# Editing a minibinder against a glycine N-acyltransferase-like protein

The target was a glycine N-acyltransferase-like protein from Teleostei.

Target sequence: MEIFKAVASEKGVPSSTLAVCHTMILEDVSKLPQVDSSGISLSSLDESHLGLVNQMWKFAKDEIAVSMIRNMITHFPSCCVLDPEGKPVSWMLMYVSCAMGMLYTLPEHRGKGYAKVVVSTMAKRLHTEGYPVYCFVEPENMVSYRLFKNLGFSEDPLYKHVFYTFNEHKIFQG

Starting minibinder: MKIERIKPKILSKSVARKQFEDLLDDVVEDDGSILLIAHGPVEEDPDSDLVDYLLEAWVLRRKQ

A model of the two together, with the target as the first chain:
């Protein structure tokens, strides 16, 4: 994966590695543990949720991220938990590569099992629709890593996902 | 300002390198930037083109 940064370096173009993620795969969906979703309101994300999803995504800093997230919400499966006012408080999206990602739970709603419900719901849906069931996890995110492991996901040691930026421009301030 | 998604492709290492080189030259000429999401091997075999990459790119351009 170093080839893209090497190309940029040869051309004198600035680059950044935003994230290097493990690939985690659920090879057998029948091994998903039973997950209690009673009392939990589930939905798909829609465009009204774009601002919140973009605000909470760690790497969302520009209009590219907004456009990407809008595309994911509009054209691909997603799952969220709604509070009684209809606000998403925990969610997951699917990248164009078919990987599940952007798993997030608002801090005040953590510890309620919402992420487990969201991941399990997405995994079953993707499997039913004929997609492979896999996701990205940053190595430093032990909470998510353990969550996926406990749900039956296993690490693919041969492959990773890397997010890069190239020729990123700062806002002109003069 | 124009934002464009490049459709994800499964590419050999040599093709991925060449297509990225061409894309980067084009985007820099338009004062643009790239967000690249790459799925590929943890370790690259410098002598082999047998491992495929899956690339998704989002391009911002500021010129025509």
């Amino acid at each position: 994966m170093e080839i893209f940064k090497a190309v940029a370096s040869e051309k004198g173009v600035p680059s950044s590695t935003l994230a290097v993620c493990h690939t985690m795969i659920l090879e057998d969906v029948s091994k998903l543990p039973q997950v209690d979703s009673s009392g939990i309101s589930l939905s798909s994300l829609d465009e009204s949720h774009l601002g919140l999803v973009n605000q909470m995504w760690k790497f969302a800093k520009d209009e590219i991220a907004v456009s990407m997230i809008r595309n994911m919400i509009t054209h691909f499966p997603s799952c969220c938990v709604l509070d009684p006012e209809g606000k998403p408080v925990s969610w997951m999206l699917m990248y164009v590569s078919c990987a599940m990602g952007m798993l997030y739970t608002l801090p005040e709603h953590r510890g309620k099992g919402y992420a487990k419900v969201v991941v399990s719901t997405m995994a079953k849906r993707l499997h039913t629709e004929g997609y492979p069931v896999y996701c990205f996890v940053e190595p430093e995110n032990m909470v998510s890593y353990r969550l996926f492991k406990n749900l039956g996901f296993s690490e693919d040691p041969l492959y990773k996902h890397v997010f890069y930026t190239f020729n990123e421009h700062k806002i002109f301030q003069g | 300002m124009k934002i464009e998604r490049i459709k994800p492709k499964i590419l050999s290492k040599s093709v991925a390198r060449k297509q990225f080189e061409d894309l980067l030259d084009d985007v820099v000429e338009d004062d643009g930037s790239i967000l690249l999401i790459a799925h590929g091997p943890v370790e690259e075999d410098p002598d082999s083109d047998l491992v495929d990459y899956l690339l998704e790119a989002w391009v911002l351009r500021r010129k025509q």

Every structure and every change in binding described here was predicted by computation, not measured.

## Step 1: L60E

The prediction for L60E was no real change in binding. On the binder's third strand, L60 rested against target I64, and glutamate kept that contact, perhaps through the nonpolar stem of its side chain. The starting design stayed in place.

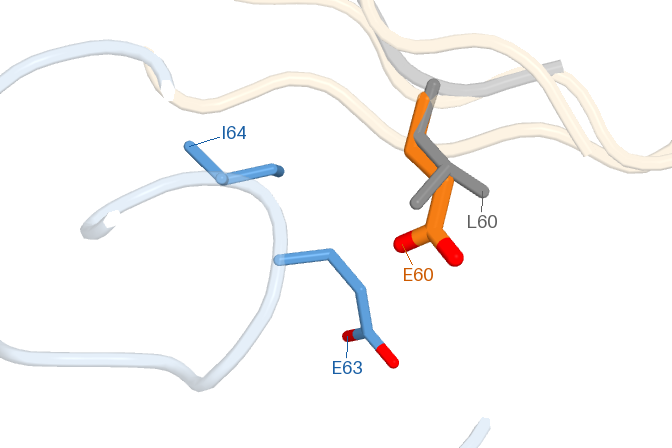
L60E beside target E63 and I64, with the old side chain in gray, the new one in orange and target residues in blue. Throughout, dashed lines are the polar contacts of just the one model drawn; only those that persist from model to model count as bonds in the text.

## Step 2: V42A

Set against the starting design, the V42A variant was modelled as an equivalent binder and was not kept. This loop valine touched target L158, Y159 and K160. Alanine packed only against Y159 but preserved the backbone hydrogen bond to L158, suggesting that valine's extra bulk added little.

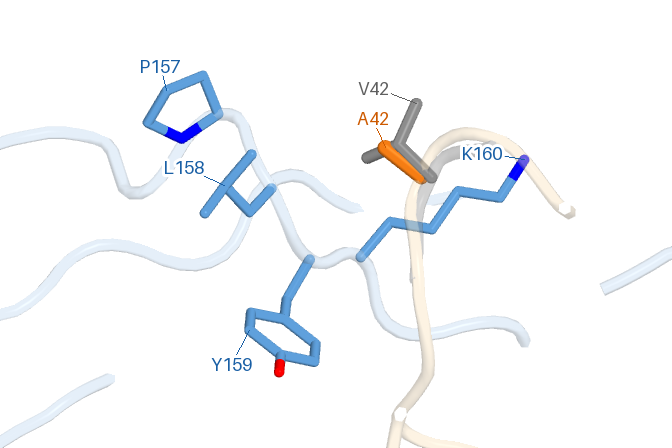
V42A with target P157, L158, Y159 and K160.

## Step 3: G40A

G40A was expected to leave binding as it was. The backbone hydrogen bond between this second-strand position and target K160 survived the added methyl group. Binder A38 and E44 lost contacts with target M1 at no apparent net cost. Glycine stayed.

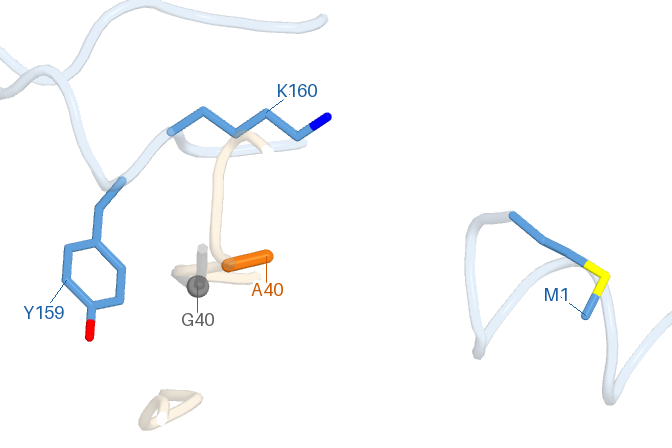
G40A with target M1, Y159 and K160.

## Step 4: L36S

Relative to the starting design, L36S made for a far poorer predicted binder and was dropped. From the second strand, leucine nestled against the aromatic target residues F4, Y164 and F166, while its backbone paired with Y164. Serine lost both the packing and the pairing, only grazing target F163 and Y164. It was probably too small and polar for this hydrophobic patch.

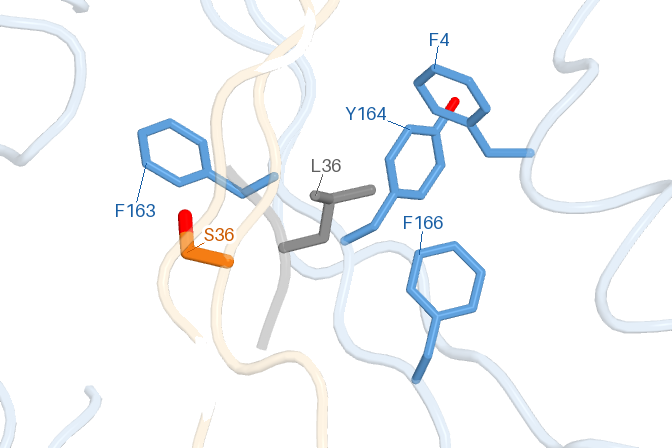
L36S with target F4, F163, Y164 and F166.

## Step 5: H39K

Carrying H39K, the design was predicted to bind better, and it became the best design so far. The second-strand histidine had lain against target Y159 and H161 and formed a hydrogen bond with H161. Lysine kept both neighbours without that bond. Its long, flexible chain may have fitted the rings more comfortably, though the contacts alone did not explain the gain.

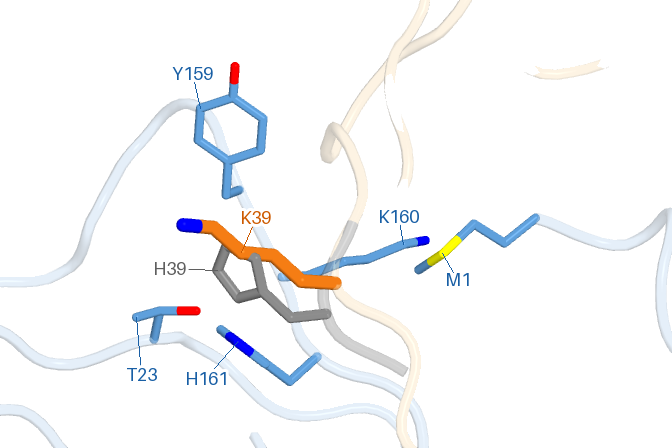
H39K with target M1, T23, Y159, K160 and H161.

## Step 6: L36M

For L36M, the computed verdict was about the same binding as the best design so far. Methionine reproduced leucine's contacts with target F4, Y164 and F166, along with the backbone pairing. Unlike serine, it offered a sizeable hydrophobic side chain, which seemed to be what the site required. Leucine was retained.

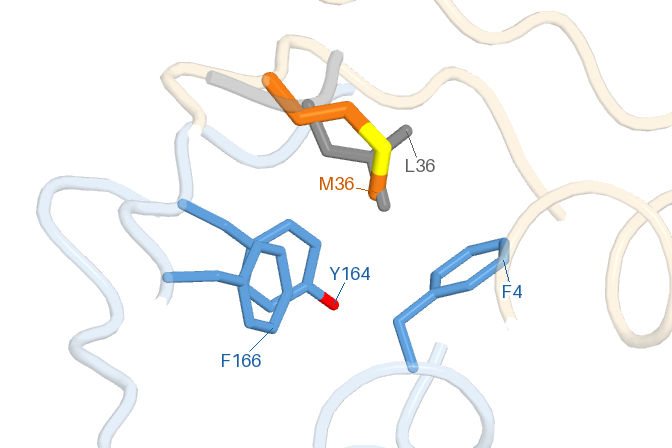
L36M with target F4, Y164 and F166.

## Step 7: I34Y

The I34Y variant came out as a much weaker predicted binder than the best design so far and was discarded. On the second strand, isoleucine both packed against target F166 and paired with its backbone. Tyrosine kept only the backbone bond. The binder's first strand also changed partners, with I3 leaving target E63 and S67 for F76, so the larger ring may have disturbed how the whole binder sat.

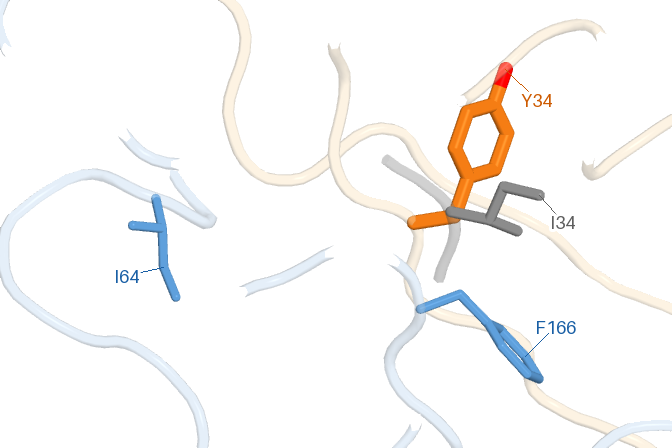
I34Y with target I64 and F166.

## Step 8: G32N

G32N was expected to weaken binding and was not adopted. In the loop before the second strand, both residues made a backbone hydrogen bond to target N167, but nearby binder L35 lost its contact with target I64. Glycine allows unusual backbone angles, and this loop may have depended on that freedom.

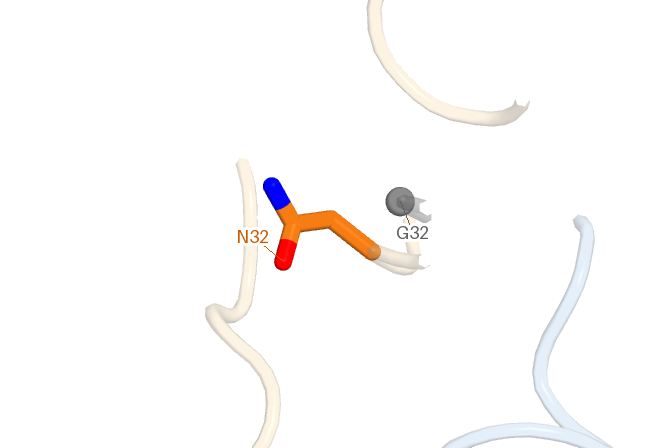
G32N, with no target residue near enough to be shown.

## Step 9: L60I

Compared with the best design so far, L60I gave a poorer binder in the model, so leucine stayed. Isoleucine still touched target I64 and also reached E63, so lost contact was not the explanation. Its branch next to the backbone may have fitted less well here.

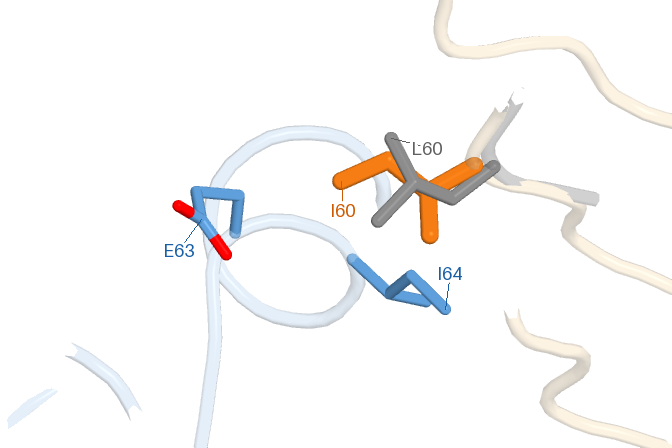
L60I with target E63 and I64.

## Step 10: D31P

With D31P, the design was predicted to bind far worse, and the substitution was dropped. This loop aspartate had no stable target contact, and proline only brushed target K170 and I171. Proline restricts the backbone and removes its amide hydrogen, so it may have distorted the approach to the second strand.

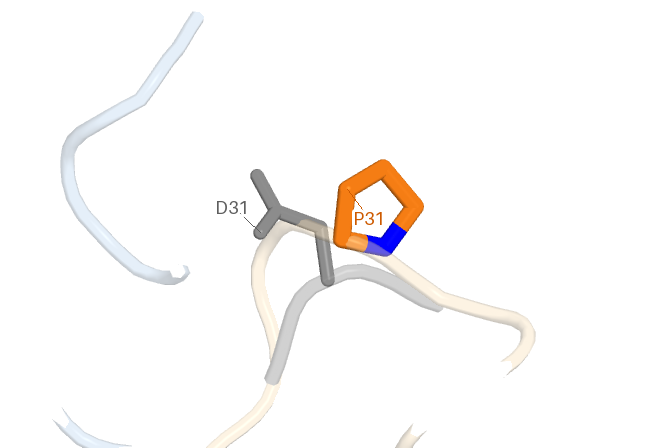
D31P, with the previous binder overlaid on the new pose and no target residue near enough to be shown.

## Step 11: L11K

The prediction for L11K was stronger binding, and it joined H39K in the best design so far. Neither leucine nor lysine made steady target contact from this loop. Elsewhere, binder D52 gained a hydrogen bond to target Y159, while binder K13 and A16 lost touch with target I3 and F4. Any benefit was probably indirect, perhaps because a charged residue suited a position away from the interface.

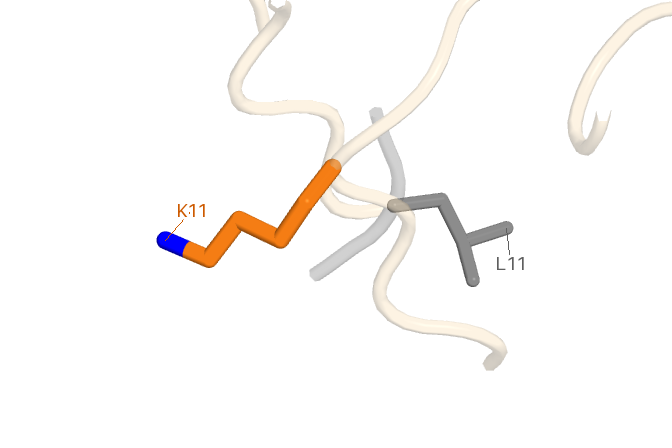
L11K, with no target residue close enough to appear.

## Step 12: D30E

Against the best design so far, the D30E variant was an equivalent binder in the model and was not carried forward. At the end of the binder's helix, neither acidic residue steadily engaged the target. A salt bridge appeared between binder R62 and target E63 without an evident payoff.

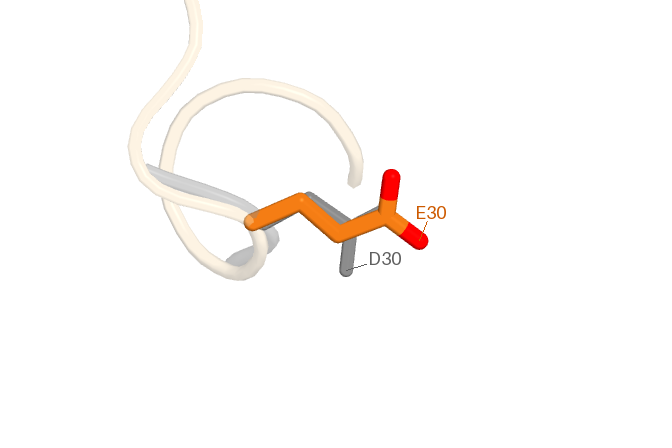
D30E, with no target residue close enough to appear.

## Step 13: A38F

A38F was expected to reduce binding, so alanine stayed. Phenylalanine kept this second-strand position's contact with target M1 and its backbone bond to V162, and also reached target F4 and Y164. However, binder L36 lost its packing against Y164, and binder E44 and D52 lost hydrogen bonds to the target. The ring may have crowded a patch that was already well filled.

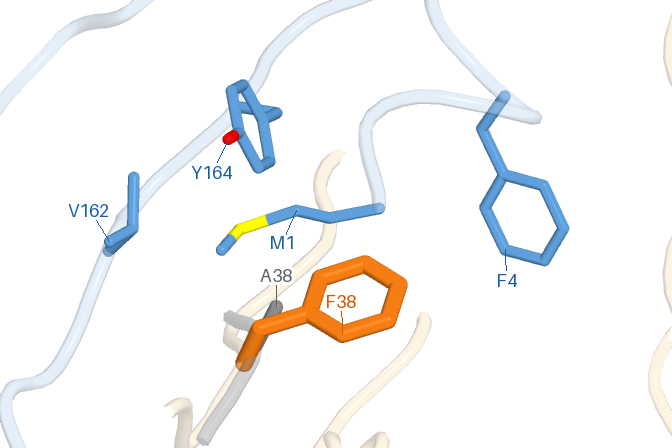
A38F with target M1, F4, V162 and Y164.

## Step 14: L36D

Relative to the best design so far, L36D produced a far poorer predicted binder and was rejected. Aspartate held on to target Y164 through both packing and backbone pairing, but lost F4 and F166. The pairing was apparently not enough, and placing a charge among aromatic rings was probably costly.

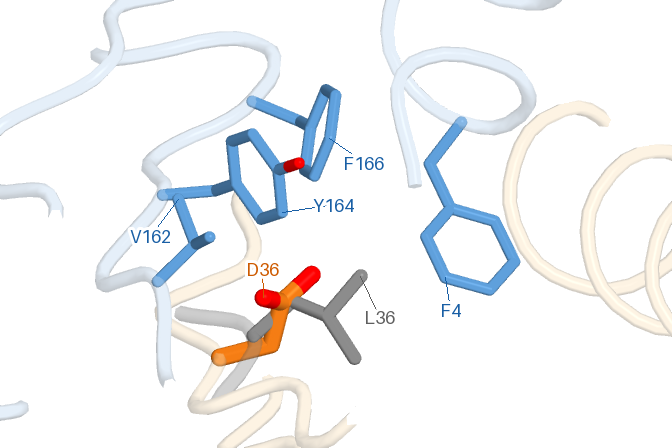
L36D with target F4, V162, Y164 and F166.

## Step 15: P41L

Carrying P41L, the design bound far worse in the model, so proline remained. At the end of the second strand, proline only skimmed target L158, Y159 and K160, whereas leucine packed against L158 and Y159. Yet binder D52 lost its hold on Y159, and binder Y53 left target M1. Proline's value may have lain in shaping the loop that followed it.

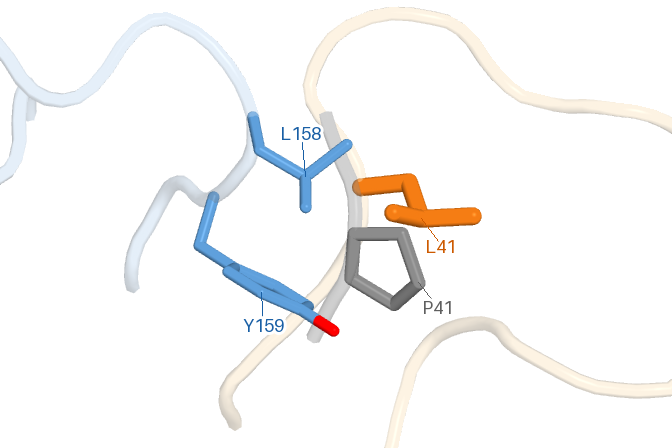
P41L with target L158 and Y159.

## Step 16: D25S

For D25S, the computed result was essentially unchanged binding. The aspartate on the binder's helix formed a salt bridge with target K11, which serine replaced with a hydrogen bond. A neutral polar partner seemed sufficient, but it brought no advantage and was not kept.

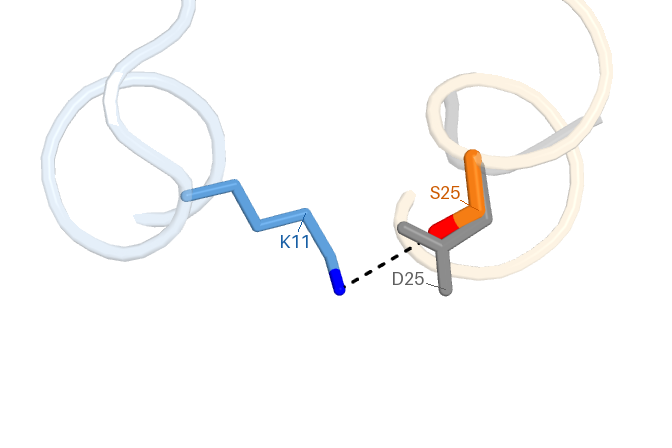
D25S with target K11.

## Step 17: L60N

The L60N variant was a weaker predicted binder than the best design so far and was set aside. Asparagine still touched target I64, as every residue tried here had. It has less nonpolar surface than leucine and a shorter stem than glutamate, so it may have covered I64 less well.

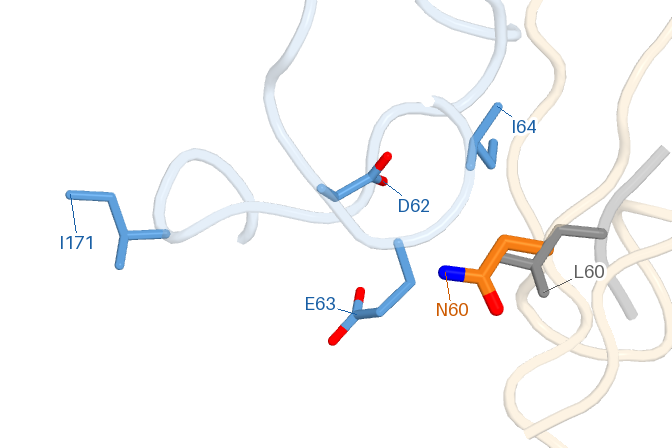
L60N with target D62, E63, I64 and I171.

## Step 18: I37L

I37L was expected to weaken binding, and isoleucine stayed. From the second strand, isoleucine leaned on target F163, while leucine also reached F136 and H161. The wider reach did not help. Side chains branched next to the backbone tend to favor strands, which may have mattered more here.

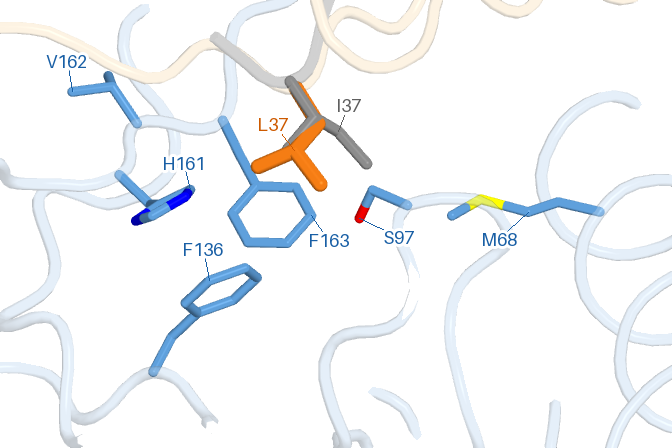
I37L with nearby target residues, including F136, H161 and F163.

## Step 19: R5V

Compared with the best design so far, R5V made a better predicted binder and was kept. The first-strand arginine had rested on target V96, which valine scarcely reached. Meanwhile, binder E56 gained hydrogen bonds to the side chain and backbone of target S97, and binder I37 picked up target F136. Valine may have steadied its strand or left room for neighbours to settle.

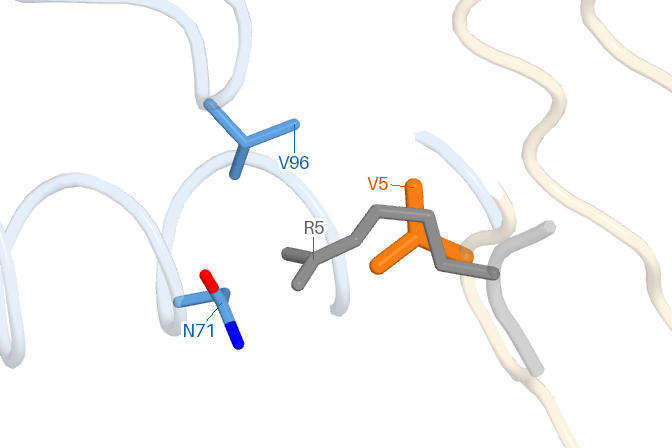
R5V with target N71 and V96.

## The final design

The best design overall carried H39K+L11K+R5V. It was predicted to bind far better than the start, with a confidently modelled interface.

Final sequence: MKIEVIKPKIKSKSVARKQFEDLLDDVVEDDGSILLIAKGPVEEDPDSDLVDYLLEAWVLRRKQ

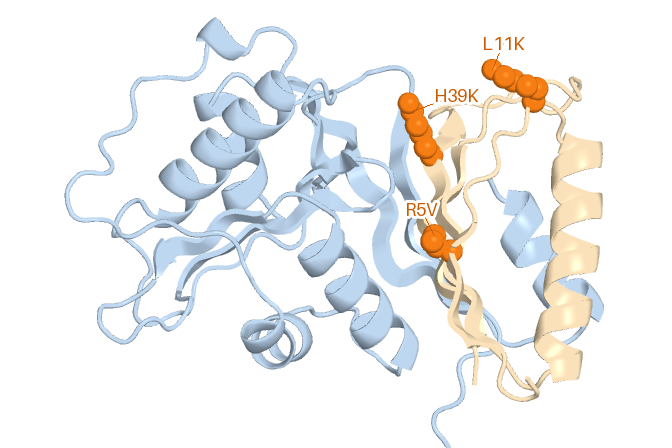
The final complex, with the target in pale blue, the binder in pale orange and the side chains changed by H39K+L11K+R5V as orange spheres.

## What this target wants from a binder

The predictions favored a binder strand whose backbone paired with the target from L158 to F166. Along it, binder position 36 needed a sizeable hydrophobic side chain, leucine or methionine, against target F4, Y164 and F166. Isoleucine was preferred at 34 and 37, a small alanine at 38, and lysine over histidine at 39, beside target Y159 and H161.

Around that strand, binder F20, L24, Y53 and L55 covered the target's N-terminal region, while binder L35 and W58 met target I64 and M68, though none of these was varied. Binder position 60, also beside I64, accepted leucine or glutamate but fared worse with isoleucine or asparagine. The predictions also favored valine at binder position 5 and lysine at 11, despite little or no direct contact.

The changes to avoid in the binder, on these predictions, were small polar or acidic residues at 36, aromatic rings at 34 or 38, proline at 31, asparagine for G32 and leucine for P41. Touching more of the target was no guarantee of better predicted binding, and preserving the strand's fit and the loops at either end appeared to matter more.